Researcher: The target is a DUF6378 domain-containing protein, with this sequence: MEVKEILEQREQTHGTFEEQSSISQTLKHTLGKYSYKLTPQQREAMQMIMHKQARILAGDPNVKDHWVDIAGYATLVAKELKE

The starting design is a 94-residue minibinder: SEEEEEEADAVLAAMRDFYSRLAFAEVTAPEIEEEESKEALAEVRETAAEVKELAKEDGATVPEFLELYRKFKRLAVRYRALYEEEMERQAENQ

Co-folded model of the target and the binder:
């Protein structure tokens, strides 16, 4: 099977690898500059949120589960903080 | 076939990794100042262009593509190592 055909057939079912990767690495780069302020749990949650943001921006912004997942990661961090 | 599915999965995994590593190089590019890091970045960019062109080429085979991707990956790994060492040196000089 030719590479060109593989990529064309499979890419149609997802956002572009390039666009999603560019957005994700830009967000992770910014996180790296400020990660000294965060606990490991906060860093992990931020990374997962940023991954979902990249999927939203590079793909279909109306996928409900992306937004639900963002809320879930944020809630996990919030539960460990004091009122 | 099972072999064709395995080849397709390998190409897709390679393309995901390729774009992830290329994006890292492009996002970090403005920060490097040392000649060795600049040379490594240039090799990453040059080989990335080759990967993109091969992916569009009629008749490009999976083994041919994966060989070029592995060359790109070696260059990208080297760039990242040099980048991290350079950033450490820059922090020490601040």
């Amino acid at each position: 099977m030719e590479v060109k055909e593989i990529l064309e057939q499979r890419e149609q079912t997802h956002g572009t690898f390039e666009e999603q990767s560019s957005i994700s690495q830009t967000l992770k780069h910014t996180l790296g500059k400020y990660s000294y302020k965060l606990t490991p749990q906060q860093r992990e949650a931020m990374q997962m949120i940023m991954h979902k943001q990249a999927r939203i921006l590079a793909g279909d912004p109306n996928v409900k589960d992306h937004w639900v997942d963002i809320a879930g990661y944020a809630t996990l961090v919030a539960k460990e903080l004091k009122e | 076939s099972e072999e064709e599915e395995e080849e397709a999965d390998a190409v897709l995994a390679a393309m995901r990794d390729f774009y992830s590593r290329l994006a890292f190089a492009e996002v970090t590019a403005p920060e490097i100042e040392e000649e060795e890091s600049k040379e490594a970045l240039a090799e990453v960019r040059e080989t990335a262009a080759e990967v993109k062109e091969l992916a569009k080429e009629d008749g490009a085979t999976v083994p041919e593509f994966l060989e070029l991707y592995r060359k790109f990956k070696r260059l990208a790994v080297r760039y990242r190592a040099l980048y991290e060492e350079e950033m450490e040196r820059q922090a020490e000089n601040q």

How does it sit?

Modeller: Every structure and binding effect here is a computer prediction, not a measurement. The binder's first helix lies along the target. Its A8, V11, L12 and M15 cover the target's nonpolar V3, I6, L7 and F17, while its Y19, A23, V27 and E31 continue towards the target's H29. A binder loop, D58 to A60, meets the target's N-terminal end.

Researcher: The first step is Y19M/E31S. Binder Y19 rests on the target's F17 and E18, and E31 hydrogen-bonds to its H29.

Modeller: Predicted binding is far weaker, and no reliable pose emerges. Losing the aromatic ring, the carboxylate or both could be responsible.

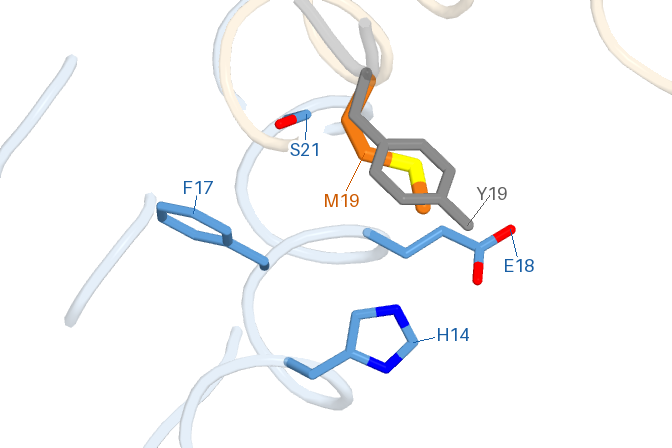
Y19M near target F17 and E18, with the old side chain gray, the new one orange and target residues blue. These views use one predicted model apiece and draw its polar contacts as dashes; the text goes by what most predictions agree on, which may be fewer bonds.

Researcher: What about D9S/Y19R? The same tyrosine changes, along with D9, which grazes the target's R10.

Modeller: It ranks far lower, again with no dependable placement. Both steps remove Y19, suggesting that its ring matters beside target F17, though neither isolates it.

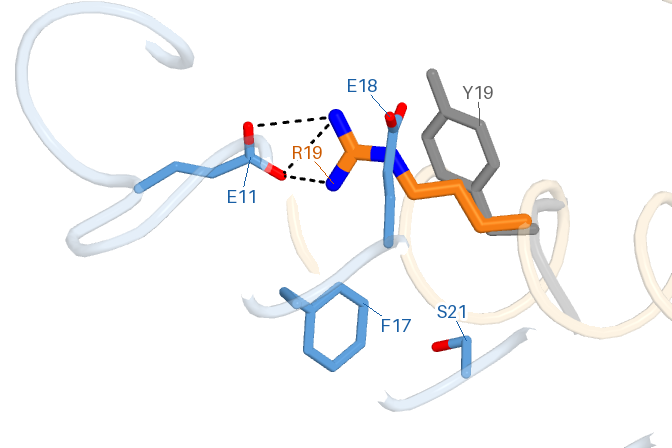
Y19R near target F17, E18 and S21.

Researcher: Next is E31D/E88A. E31 has that bond to target H29, and E88, in the binder's third helix, has no lasting target contact.

Modeller: This is a predicted gain and becomes the baseline. D31 keeps the bond, A88 stays off the interface, and binder L12 shifts from the target's I6 and F17 to its T13 and H14. The shorter acid may seat the helix better, but I cannot separate the mutations.

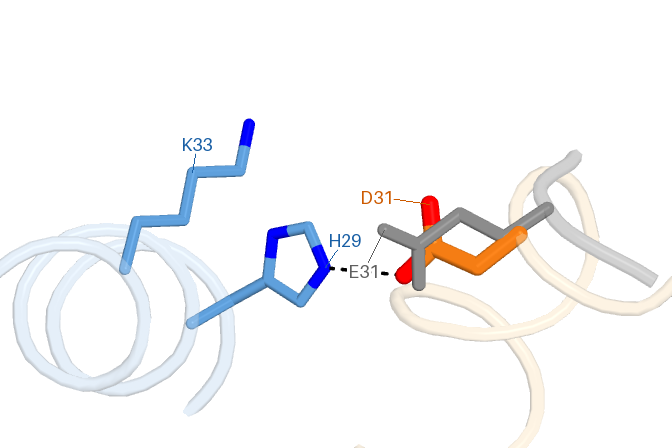
E31D near target H29 and K33.

Researcher: And F24N/D31E? Binder F24 leans on the target's Q25, and D31 bonds to its H29.

Modeller: The modelled interaction gets much weaker, leaving the pose uncertain. Since glutamate at 31 allowed a pose in the starting design, losing the large nonpolar F24 is the likelier cause.

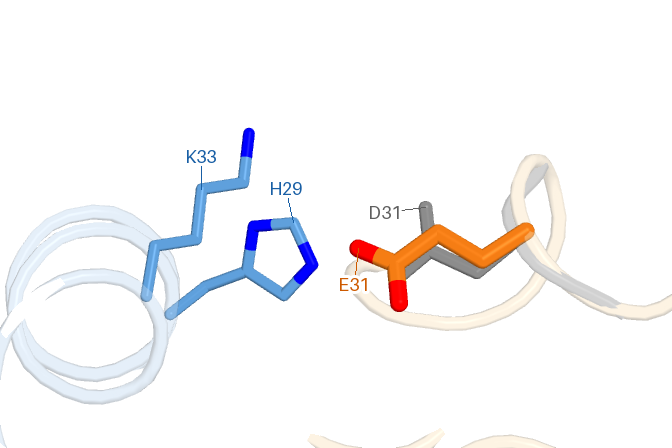
D31E near target H29 and K33, with the variant laid onto the earlier design's pose.

Researcher: In A8L/D58Q, the alanine sits against target I6, and the loop aspartate forms a salt bridge with target K4.

Modeller: That ranks lower. L8 reaches the target's R10 too, but Q58 only brushes its E2 and K4. Binder E5 loses a salt bridge to R10, and L12 leaves target T13 and H14. Crowding and lost charge pairing are both plausible.

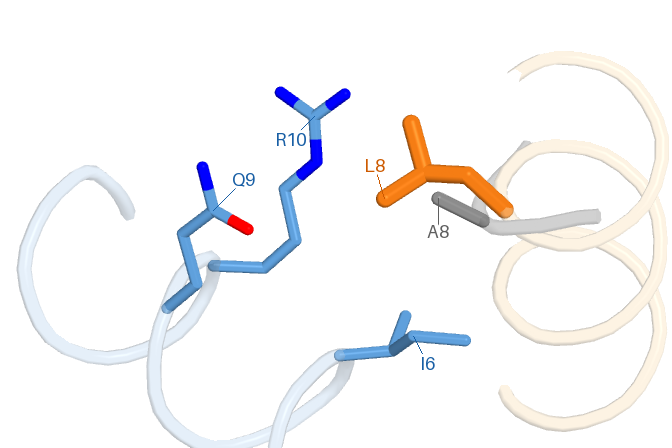
A8L near target I6, Q9 and R10.

Researcher: How does R16M/T61N fare? R16 lies against target F17, and the loop's T61 skims target M1 and V3.

Modeller: Predicted binding is weaker. M16 still meets F17 and N61 skims V3, but binder M15 loses F17 and V11 loses V3. Arginine may suit the aromatic ring better, or the loop mutation may disturb the fit.

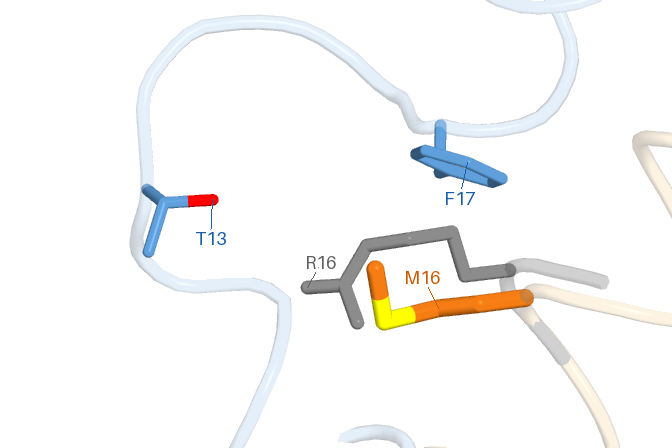
R16M near target T13 and F17.

Researcher: Now V11I/M15Y. V11 nestles among the target's V3, I6 and L7, and M15 touches its F17.

Modeller: A large predicted loss. I11 keeps those partners and Y15 adds target L7, yet binder E4 leaves target M1, L12 leaves T13 and H14, and D58 approaches the like-charged target E2. The added bulk probably displaces the helix.

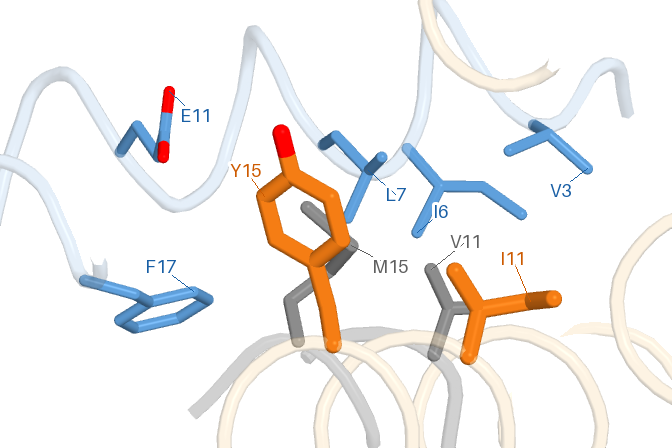
V11I and M15Y near target V3, I6, L7 and F17.

Researcher: V11E/D31N changes that same valine, plus the aspartate bonded to target H29.

Modeller: It is predicted to be very harmful, with no trustworthy pose. Burying a charge among nonpolar side chains is usually costly, although neutralizing D31 may contribute.

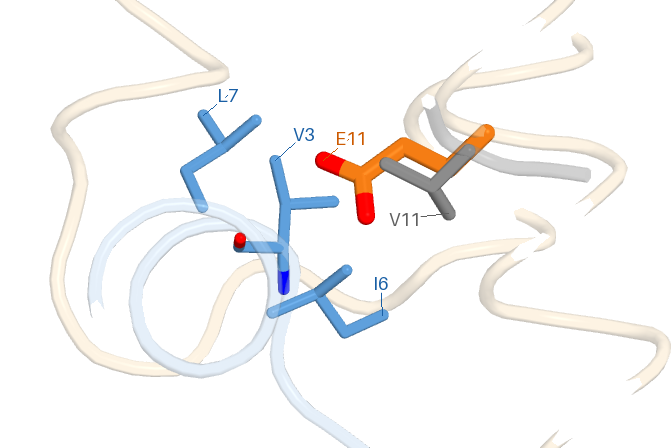
V11E near target V3, I6 and L7.

Researcher: What happens with E4M/F24M? Binder E4 touches target M1, and F24 touches target Q25.

Modeller: The modelled interaction gets weaker. Both methionines keep those partners, but binder L12 loses target T13 and H14, and M15 loses F17. The contacts do not reveal why.

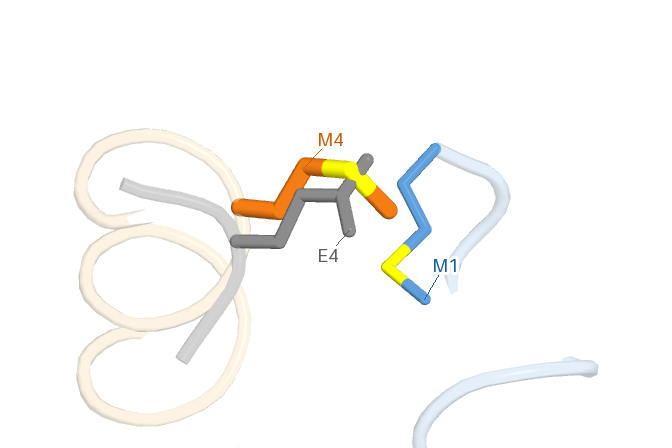
E4M beside target M1.

Researcher: Then comes A60G/F65L. The loop's A60 makes a backbone hydrogen bond with target V3, and F65, in the third helix, rests against that valine.

Modeller: It ranks much lower. Neither new residue holds a steady target contact. Binder V62 takes up V3, while V11 loses target I6 and L12 loses R10 and T13. A floppier loop and a smaller nonpolar side chain could each loosen this end.

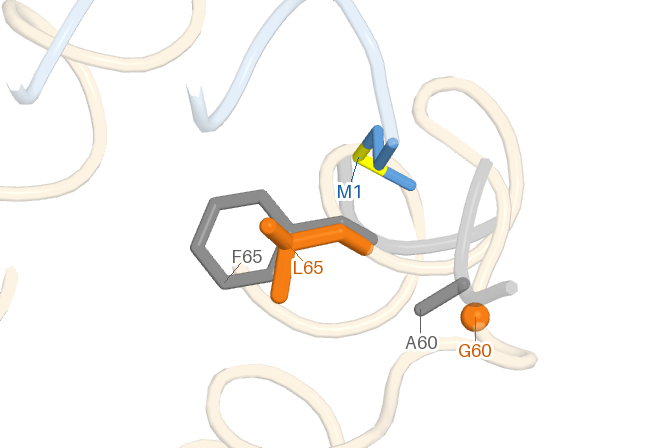
A60G and F65L with target M1, showing the old binder laid onto the new pose.

Researcher: And S20N/E46R? S20 makes only glancing contact with target S21 and Q25, and E46, in the second helix, has no steady target partner.

Modeller: Predicted binding is stronger, so both mutations join the baseline. N20 makes a backbone hydrogen bond with S21 and also hydrogen-bonds to Q25, while R46 finds no partner. Asparagine's longer reach into this polar patch is the likely reason, though the charge reversal could help indirectly.

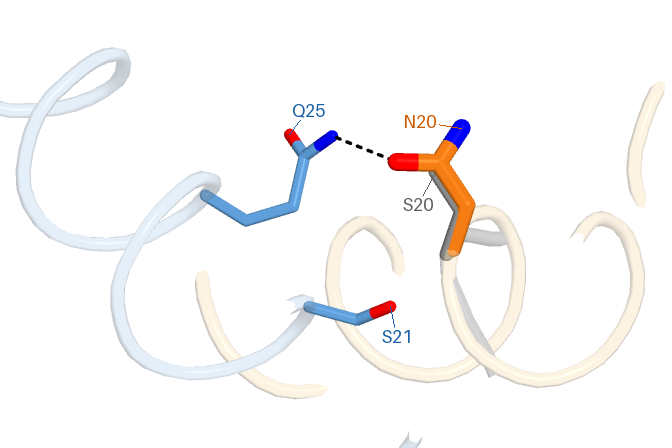
S20N near target S21 and Q25.

Researcher: Next, A8E/E57P. A8 sits against target I6, and the loop's E57 just reaches target K4.

Modeller: The modelled interaction gets far weaker. E8 adds target M1 and a salt bridge to R10, and P57 rests on K4. However, binder E5 loses its own R10 bridge, V11 loses target L7, and L12 loses T13. E8 may crowd its neighbours, or proline may strain the loop.

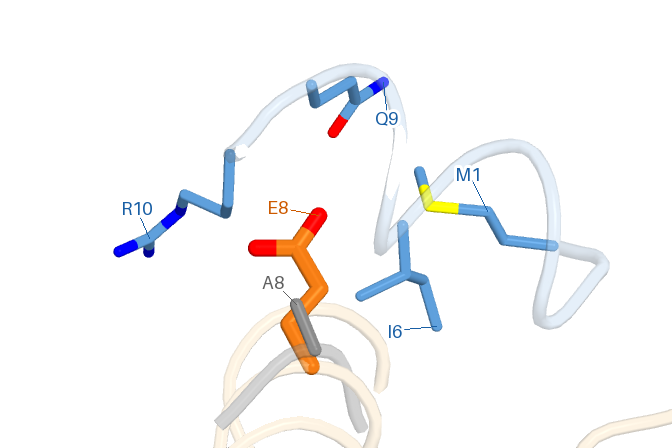
A8E near target M1, I6 and R10.

Researcher: What of N20D/A60R? N20 bonds to target S21 and Q25, and A60 to the backbone of target V3.

Modeller: The pair is predicted to be harmless, ranking about level, and the baseline stays. D20 trades Q25 for further bonding to S21. R60 keeps the backbone bond, which presumably needs no particular side chain. Binder E7 and V62 gain bonds to target M1, while V11 loses V3.

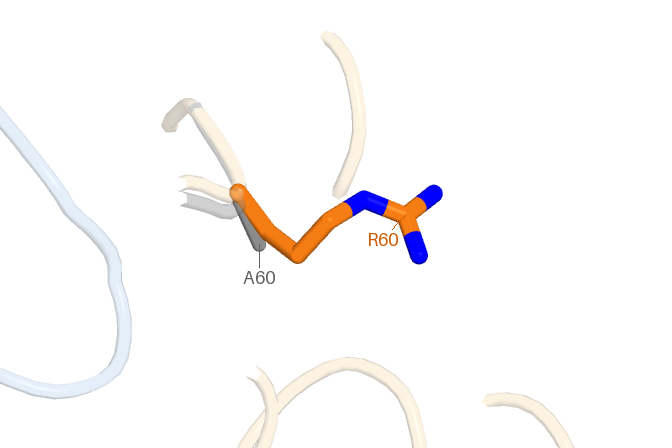
A60R, with no target residue close enough to be drawn.

Researcher: Now E7M/V11F. Binder E7 brushes target M1 and I6, and V11 sits among target V3, I6 and L7.

Modeller: That is a predicted loss. M7 settles on M1, F11 keeps the valine's partners, and binder Y19 gains target H14. But L12 moves from target T13 and H14 to I6, and G59 loses its backbone bond to target E2. The ring may be too large for this spot.

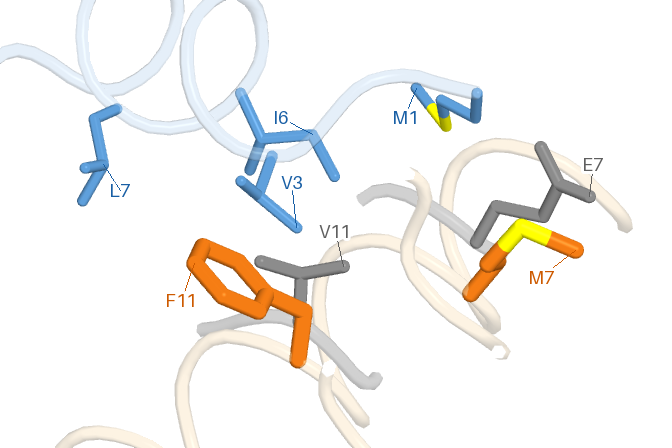
V11F and E7M near target M1, V3, I6 and L7.

Researcher: With A8I/Y83F, the alanine against target I6 changes along with a third-helix tyrosine that grazes target H29.

Modeller: Predicted binding is much weaker. I8 touches target M1 and I6, and F83 has no stable contact. Again binder E5 loses target R10, and L12 loses T13 and H14. Every larger residue tried at 8 accompanies a loss, suggesting limited room, though each has a companion mutation.

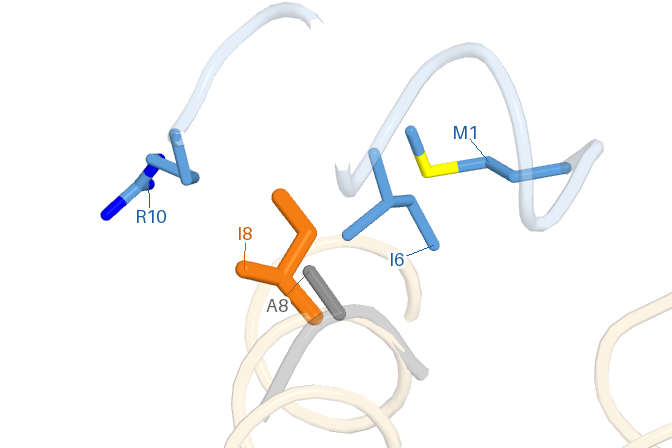
A8I near target M1, I6 and R10.

Researcher: How about R16L/V62L? R16 lies against target F17, and V62 lightly touches target M1, V3 and I6.

Modeller: It ranks far lower. L16 still meets F17, and L62 grazes only V3. As with methionine at 16, binder M15 loses F17, so arginine may help organize that patch. V62L could share the blame.

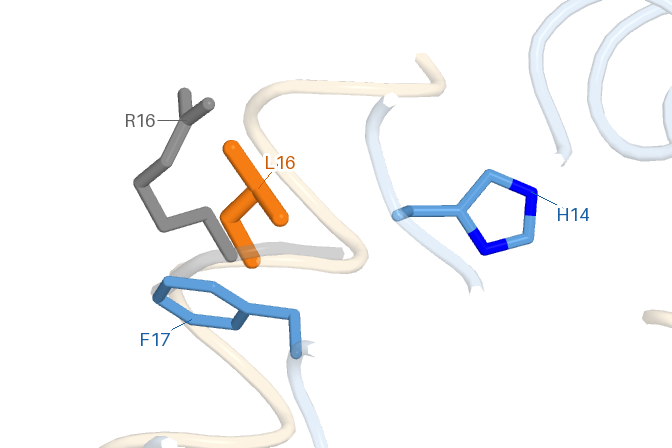
R16L near target H14 and F17.

Researcher: And E7P/A23S? Binder E7 brushes target M1 and I6, while A23 fits against target S21 and Q25.

Modeller: The predicted loss is large. P7 has no steady contact, and S23 keeps its partners while bonding to the backbone of target S22. Binder N20 switches a bond from Q25 to S21, E5 loses target R10, and L12 loses T13. Proline probably distorts the first helix, though the serine's part is unresolved.

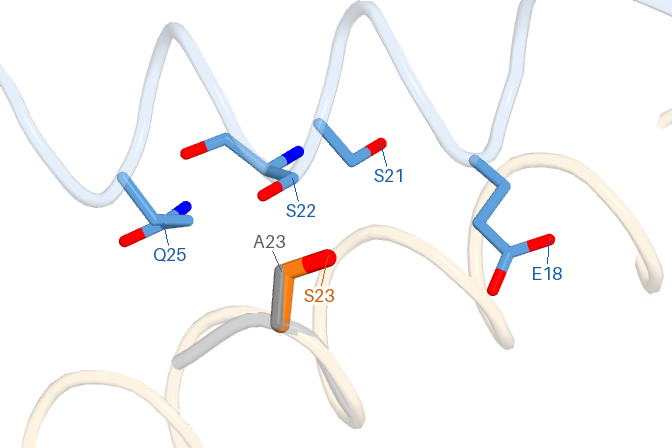
A23S near target S21, S22 and Q25.

Researcher: Which design comes out best overall?

Modeller: The one carrying S20N/E31D/E46R/E88A. It ranks far higher than the start, and its interface is predicted with confidence.

Its sequence is: SEEEEEEADAVLAAMRDFYNRLAFAEVTAPDIEEEESKEALAEVRRTAAEVKELAKEDGATVPEFLELYRKFKRLAVRYRALYEEEMARQAENQ

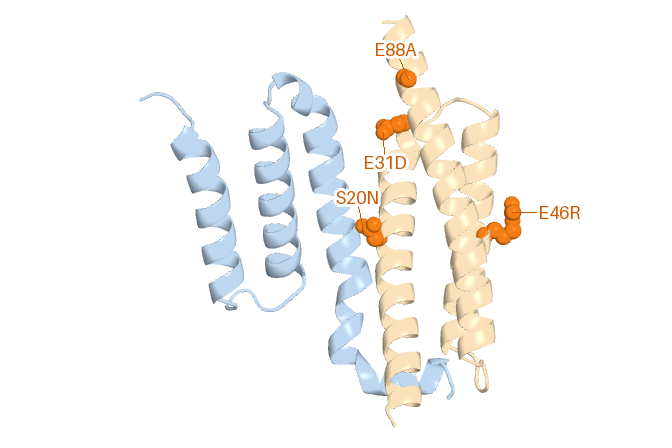
The final complex, with the target pale blue, the binder pale orange and side chains that differ from the start as orange spheres.

Researcher: So what does this target want from a binder?

Modeller: The predictions favor an unbroken helix with closely fitted side chains, although paired mutations leave individual preferences tentative. Against the target's V3, I6 and L7, they favor a small A8 and a compact, nonpolar V11, with binder F65 also covering V3. Binder L12 lies on target R10, T13 and H14, while M15, R16 and the aromatic Y19 surround target F17.

Farther along, they favor asparagine or aspartate at binder position 20 for hydrogen bonding near target S21, with A23, F24 and V27 against target Q25, and D31 bonded to target H29. Salt bridges join binder E5 and D9 to target R10, K52 to target E18, and D58 to target K4. The binder loop holds target E2 and V3 through backbone bonds.

The things to avoid are extra bulk at binder positions 8, 11 and 15, charge at 11, a purely nonpolar residue at 16, losing the rings at 19, 24 or 65, glycine at 60, and proline in the first helix. New contacts often come with a weaker prediction when they displace existing ones.